Mutations in a minibinder against an Enterococcus phosphoribosyltransferase domain-containing protein

The target is a phosphoribosyltransferase domain-containing protein from Enterococcus.

Target sequence: MLNNRALFEYSDGFQEWIEFFKFKGDYQRRFAFSTELKEALSAYPHYTICPLPLSEERFGDRGFNQVSACLDAAGVTYFPLLKRKRHDTPQAGKKREERLQLQQPFEMAPDGKKMRASKVLLVDDVYTTGRTLFHAADCLLENGFTTVKSLTFAR

Starting binder sequence: MLTAKEYFRIYVALEEMVENNPKLSPERKDELRSYLFDLFFRLYFDGDPSVKLDVDEIVEMIQQ

Structure prediction before any mutation:
Amino acid sequence: MLNNRALFEYSDGFQEWIEFFKFKGDYQRRFAFSTELKEALSAYPHYTICPLPLSEERFGDRGFNQVSACLDAAGVTYFPLLKRKRHDTPQAGKKREERLQLQQPFEMAPDGKKMRASKVLLVDDVYTTGRTLFHAADCLLENGFTTVKSLTFAR
Amino acid sequence: MLTAKEYFRIYVALEEMVENNPKLSPERKDELRSYLFDLFFRLYFDGDPSVKLDVDEIVEMIQQ
């Protein structure tokens, strides 16, 4: 198993890119690092590429999945193997667990249940902690995949 | 033998210790977070018997 890998350092330049992409409606920026993305993915031959689904909070802010948009722009085939669970009944002890991200937020998407691949590369836009990636990997491994690695755009 | 939830809770506790340590530089915090993720991922998902969890040693690393 290899560590999470980041394409870029999380810097003022990357923050500016996100702001233009997200808030200014400059969808053309989805092409900004297609070459770098393809080059990074070449290190993972035979891996099924799976973008992480956005949280409801991120989706509400952005309106689209930046990872999927960048993969599309680069001409990369990917599979949305995971989806977010609904979480609609908080309990007293569960609010603390939600803040610490202790509960599994993912489940298999229908396409993931049909997949016969064994190796998955998870792709996400920003790595802040490994908690989300841990949960995504746990979901995949519990559902028959054998190897999970991850790649983020920035860290 | 620990379950996935037990490993994850230990992992979160150690990451919180890293995040909350004011003596660590941002670069050192990132290094420790990556180390913790890789270690706990191997402990649980790879089931590698050569990988051992020594919480006291990890706490010492974080507090240096």

All structures and outcomes here are computed rather than measured, with each effect judged by comparing predicted interfaces.

Step 1. Q: What does Y11L+D38E+D46P, spanning helices 1 and 2, do to the starting binder?
A: Predicted affinity falls. Neither design is placed reliably on the target, so contacts cannot explain the result. The start remains the current lead.

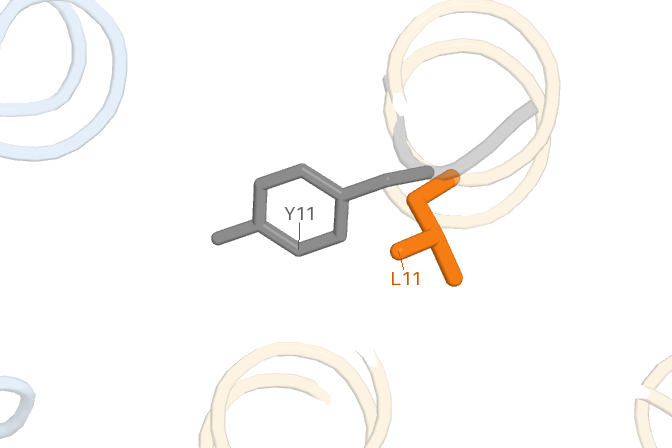
Y11L, with the old binder laid onto the new pose, the old side chain gray and the new one orange; target residues, blue in close-ups, are too distant to appear here. These views use one predicted model apiece and draw its polar contacts as dashes; the text goes by what most predictions agree on, which may be fewer bonds.

Step 2. Q: How does F8R+V12W, in helix 1, compare with the start?
A: It also lowers predicted affinity. One mutation trades a ring for a charge and the other adds bulk, but with no dependable pose, the cause stays open.

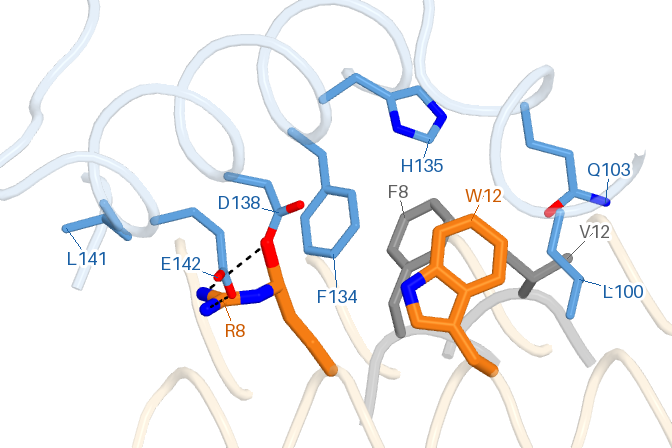
F8R+V12W, with target residues including L100, F134, H135 and D138.

Step 3. Q: What about D30L+F37Y+F41R, all in helix 2?
A: Again predicted affinity falls. The binder's position is still uncertain, leaving no contacts to interpret, and the start is kept.

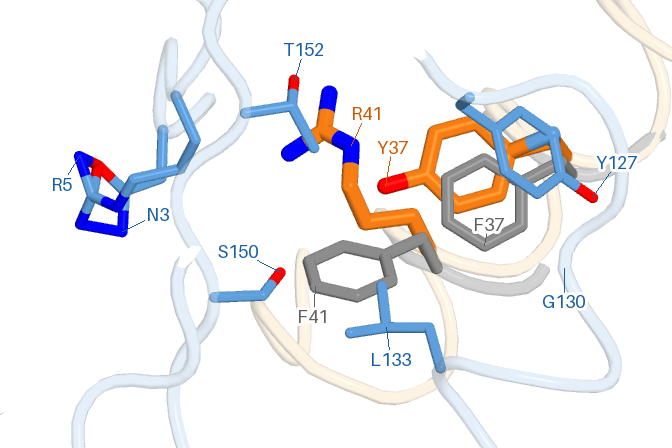
F37Y+F41R, with the old binder laid onto the new pose, near target N3, Y127, G130 and L133.

Step 4. Q: Suppose helix 2 takes F41W+Y44M instead?
A: Predicted affinity rises sharply, and this becomes the current lead, now with a well-defined pose. Binder W41 lies against target N3, L133, F134, A137 and V148, and hydrogen bonds to the backbone of V148, on a strand. Binder M44 rests on target F134, on a helix. Tryptophan plausibly suits this spot because it offers both a broad nonpolar face and a ring NH, a donor that phenylalanine lacks. The mutations arrive together, however, so the credit belongs to the pair.

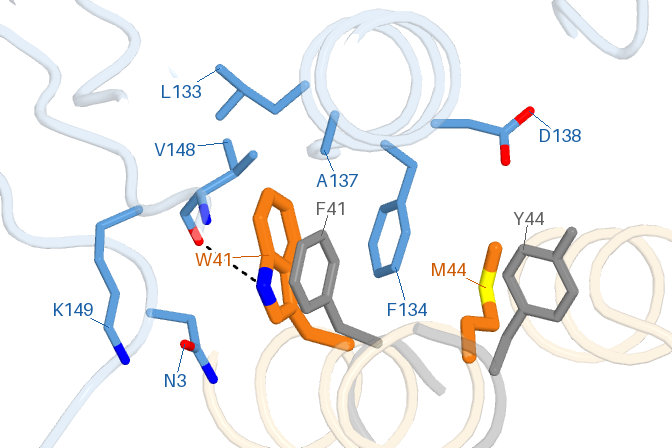
F41W+Y44M, with target residues including L133, F134, A137 and V148.

Step 5. Q: With that pair carried forward, what does E15Y do in helix 1?
A: It brings a steep fall in predicted affinity. Binder E15 sits against target T129 and forms a salt bridge with target R131, whereas the variant has no reliable pose. Tyrosine is bulky and neutral, so the missing charge pair is a likely cause.

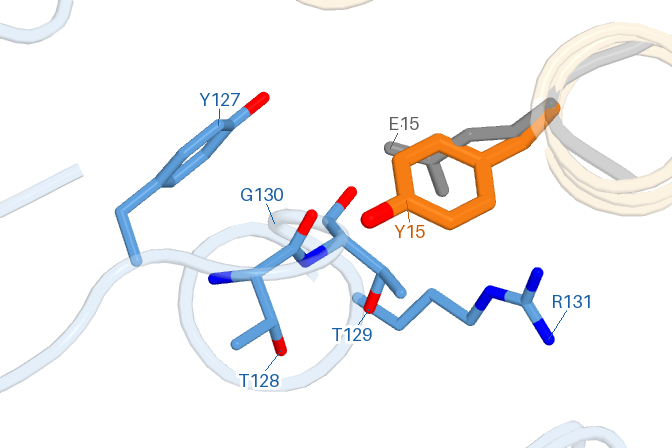
E15Y, laid onto the earlier design's pose, near target Y127, T129 and R131.

Step 6. Q: And E15P+R42H, with a mutation in each of these helices?
A: Predicted affinity drops heavily. Binder R42 only grazes target N3 in the current lead, and the variant cannot be placed with confidence. Proline removes the charge that pairs with target R131 and may distort helix 1, although its effect is not separated from that of R42H.

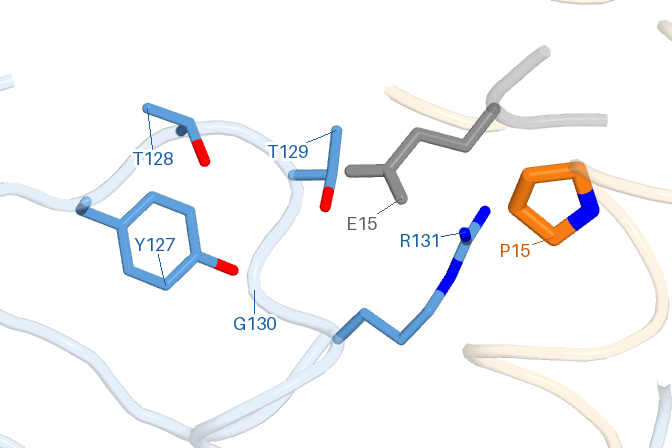
E15P beside the target stretch from Y127 to R131.

Step 7. Q: What follows from Y11Q alone, in helix 1?
A: A large fall in predicted affinity. Binder Y11 leans on target F134, and with glutamine the pose becomes uncertain. A flexible polar amide is probably a poor neighbour for that aromatic ring.

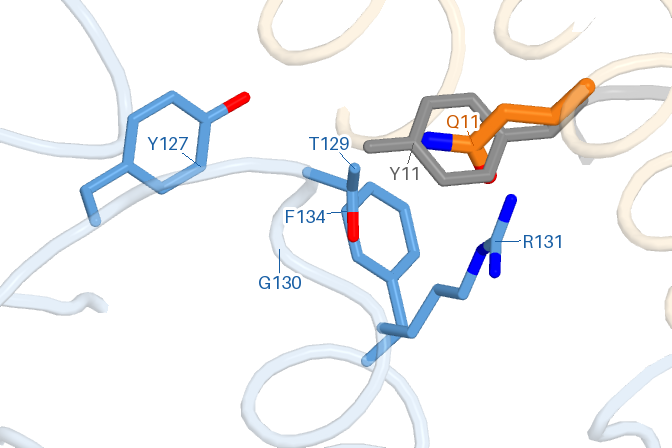
Y11Q, with target residues including G130, R131 and F134.

Step 8. Q: How does the current lead respond to R33D+S34Q+F37T in helix 2?
A: Predicted affinity falls. Binder D33 gains a hydrogen bond to target Y127 and a salt bridge with target R155, residues that R33 only brushes. But binder Q34 loses the serine's hydrogen bond to R155, and where binder F37 covers target N3, N4, Y127, G130, L133 and F134, threonine reaches only F134. The bridge from binder E15 to target R131 also goes. The new polar contacts apparently cannot repay these losses.

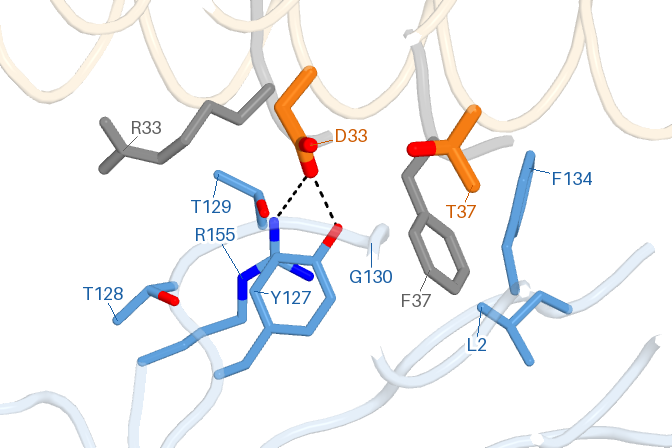
R33D+F37T, with target residues including Y127, G130, F134 and R155.

Step 9. Q: Where does E16Q+R33W+W41H, across helices 1 and 2, take the design?
A: Predicted affinity falls a long way, and no trustworthy pose remains. Glutamine cannot keep the salt bridges of binder E16 with target R99 and R131, while histidine offers less surface than binder W41 to the patch around target F134 and V148. Either loss could matter, and R33W is not separated from them here.

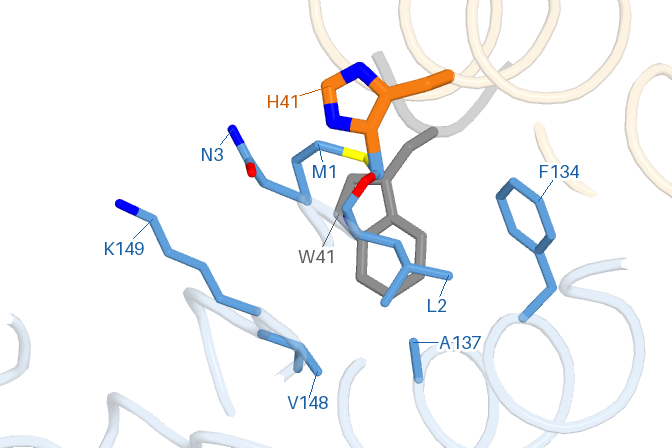
W41H, with target residues including N3, F134, A137 and V148.

Step 10. Q: What is the effect of D38F+F40I+F45L in helix 2?
A: Predicted affinity is much lower. In the current lead, binder D38 hydrogen bonds to target N3, binder F40 meets target F134, and binder F45 spans target F134, A137, D138 and L141. The variant has no settled position. All the new residues are nonpolar, which suggests that hydrophobicity without the appropriate shape is not enough.

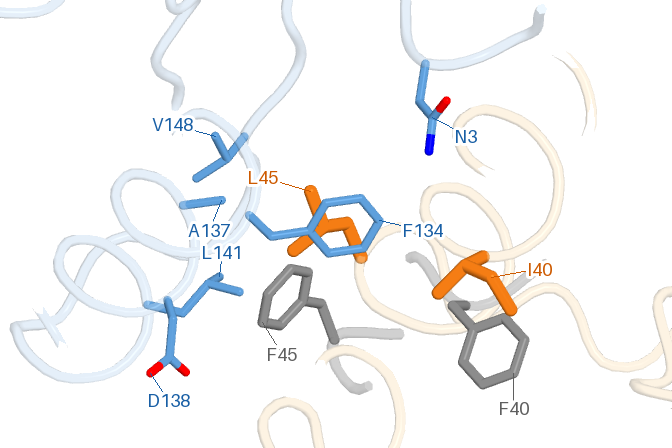
F40I+F45L, with target residues including F134, A137, D138 and L141.

Step 11. Q: V12I adds a single carbon in helix 1; what happens?
A: Predicted affinity falls sharply. Binder V12 nestles among target L100, L102 and R131, but isoleucine keeps only R131. Nearby, binder E16 stops packing against target L100 and R131. The site seems to fit valine closely, so that even a slightly larger side chain disturbs its neighbours.

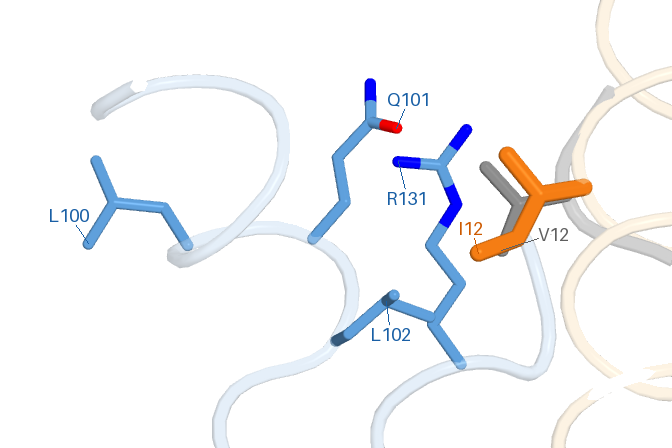
V12I beside target L100, Q101, L102 and R131.

Step 12. Q: Staying in helix 1, how does Y11T fare?
A: The fall in predicted affinity is large. The ring that meets target F134 is gone, and the binder's placement becomes doubtful. Together with Y11Q, this suggests that smaller polar side chains are unwelcome at binder position 11.

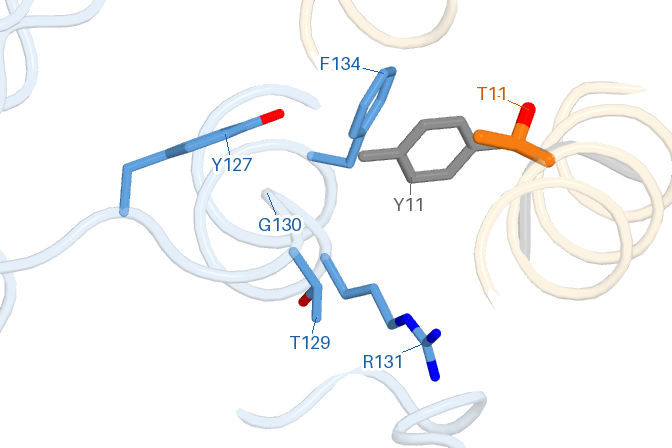
Y11T, laid onto the earlier design's pose, near target G130, R131 and F134.

Step 13. Q: What does R33W, in helix 2, do by itself?
A: Predicted affinity holds about level, and the current lead stays. Binder R33 skims target Y127, T128 and R155, and tryptophan merely skims Y127. Elsewhere, binder W41 gains a hydrogen bond to target N3, while binder E16 loses its packing against target R131. Position 33 looks peripheral, which points to E16Q, W41H or both as the trouble in step 9.

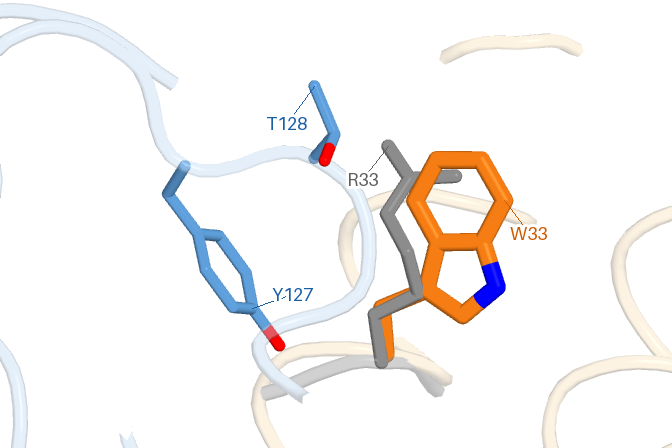
R33W beside target Y127 and T128.

Step 14. Q: What comes of F8S+R33Q+F45I, across helices 1 and 2?
A: Predicted affinity drops steeply. Binder F8 lies against target L102, R131, F134 and H135, whereas serine hardly reaches L102. Binder Q33 stays marginal, and binder I45 keeps the contacts of F45 except target D138. The salt bridge from binder D30 to target R155 also disappears. Removing the ring at position 8 is the likeliest cause, though it is not tested alone.

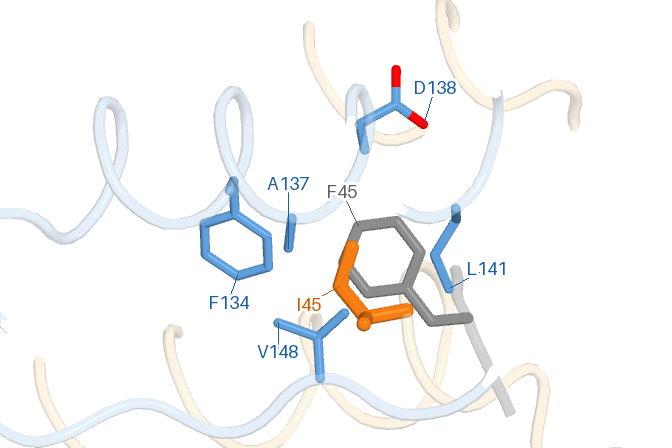
F45I, with target F134, A137, D138, L141 and V148.

Step 15. Q: Which way does W41Q, in helix 2, move the prediction?
A: Predicted affinity falls. Glutamine still touches target F134 but gives up N3, L133, A137 and V148, and its hydrogen bond goes to the backbone of target L2 instead of V148. Binder D38 also loses its hydrogen bond to target N3. This single mutation shows that W41 contributes in its own right, probably by covering nonpolar surface while holding a donor near the strand.

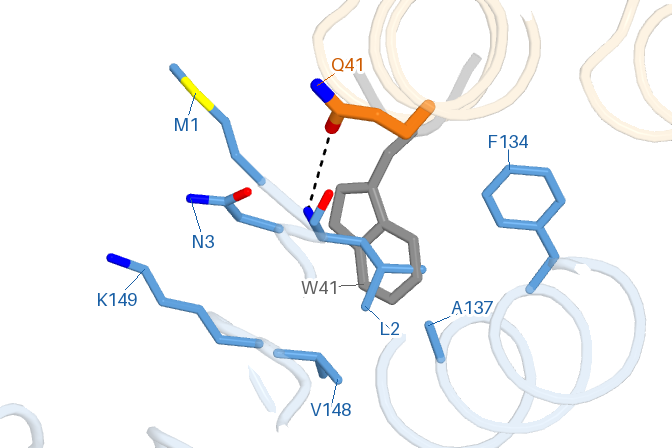
W41Q, with target residues including L2, N3, F134 and V148.

Step 16. Q: What about A4R, near the beginning of helix 1?
A: Predicted affinity rises, making this the current lead. Binder A4 has no consistent partner, but arginine forms salt bridges with target D138 and E142 and lies along target L141. Its long chain and positive tip appear well matched to acids flanking a leucine. That seems to outweigh losses elsewhere, including the bridge from binder D30 to target R155.

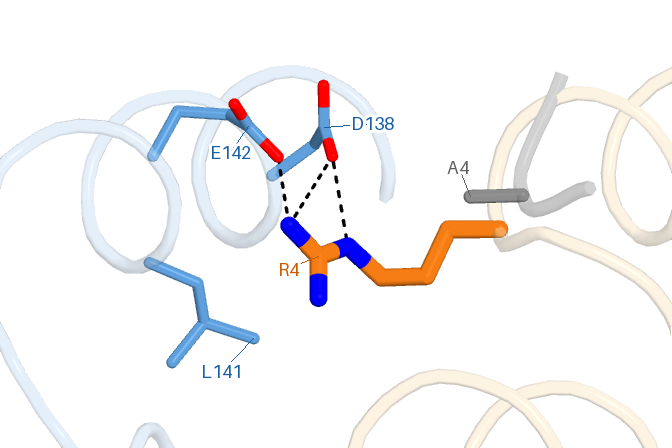
A4R beside target D138, L141 and E142.

Step 17. Q: With R4 carried forward, what does F37W+D46Y do in helix 2?
A: It lowers predicted affinity greatly. Binder W37 touches the same target residues as F37: N4, G130, L133 and F134. Binder D46 has a hydrogen bond to target N3 and a salt bridge with target K149, while tyrosine simply rests against N3. The lost polar contacts may be responsible, or the larger ring at position 37 may fit less comfortably.

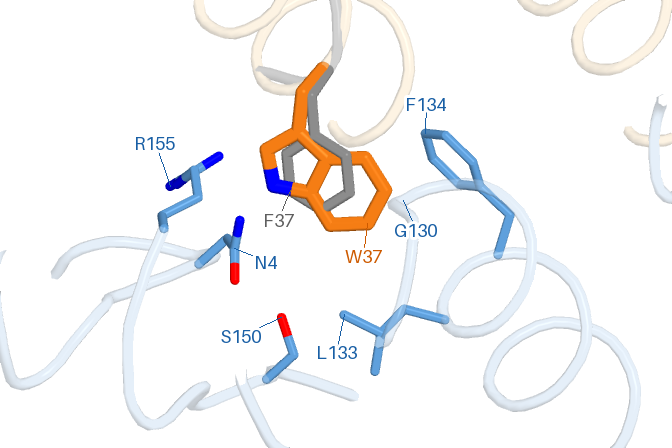
F37W, with target residues including N4, G130, L133 and F134.

Step 18. Q: How does Y11V+D38T+F45I, across helices 1 and 2, compare with the current lead?
A: Predicted affinity rises, and all three mutations are kept. Their own contacts do not explain why. Binder Y11 packs against target R131 and F134, but valine only grazes F134. Binder T38 loses the aspartate's faint touch on target L2 and N3, and binder I45 keeps target F134, A137 and L141 without D138. The binder may instead settle differently: its E15 now meets target T129 and its F37 meets target Y127, although its R33 approaches the similarly charged target R155.

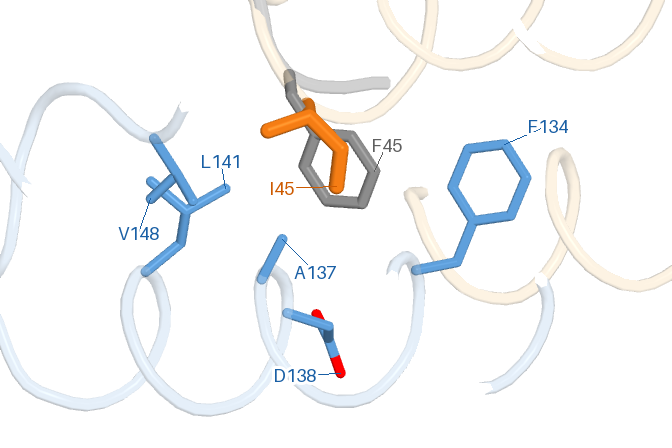
F45I among target F134, A137, D138, L141 and V148.

The best design overall is that of step 18. It carries A4R+Y11V+D38T+F41W+Y44M+F45I, with a confidently modelled interface and a predicted affinity far above that of the start.

Final binder sequence: MLTRKEYFRIVVALEEMVENNPKLSPERKDELRSYLFTLFWRLMIDGDPSVKLDVDEIVEMIQQ

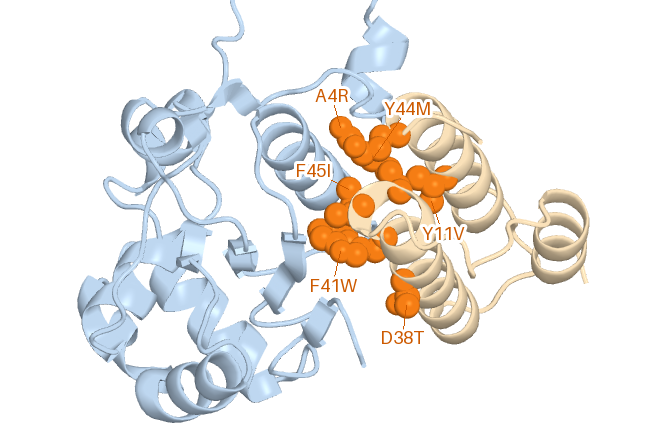
The whole final complex, with the target pale blue, the binder pale orange and the side chains that differ from the start as orange spheres.

What, then, does this target want from a binder? The predictions favor a nonpolar cluster around target F134, supplied by binder F8, F37, F40, W41, M44 and I45. Tryptophan at binder position 41 has the most direct support, combining broad packing with a hydrogen bond to the backbone of target V148. Beside target L100 and L102, they favor a compact valine at binder position 12.

Around that core, they favor complementary charges: binder R4 facing target D138 and E142, and binder E15 and E16 facing target R131. Binder D30 pairs with target R155 and binder D46 hydrogen bonds to target N3, though neither is tested alone. Binder position 33 appears more tolerant.

The predictions argue against removing the acid at binder position 15, enlarging V12, replacing W41 with glutamine, or putting glutamine or threonine at position 11, where tyrosine and valine are both accommodated. Less certainly, since the evidence comes from combined mutations, they also discourage replacing binder F8, F37 or F40.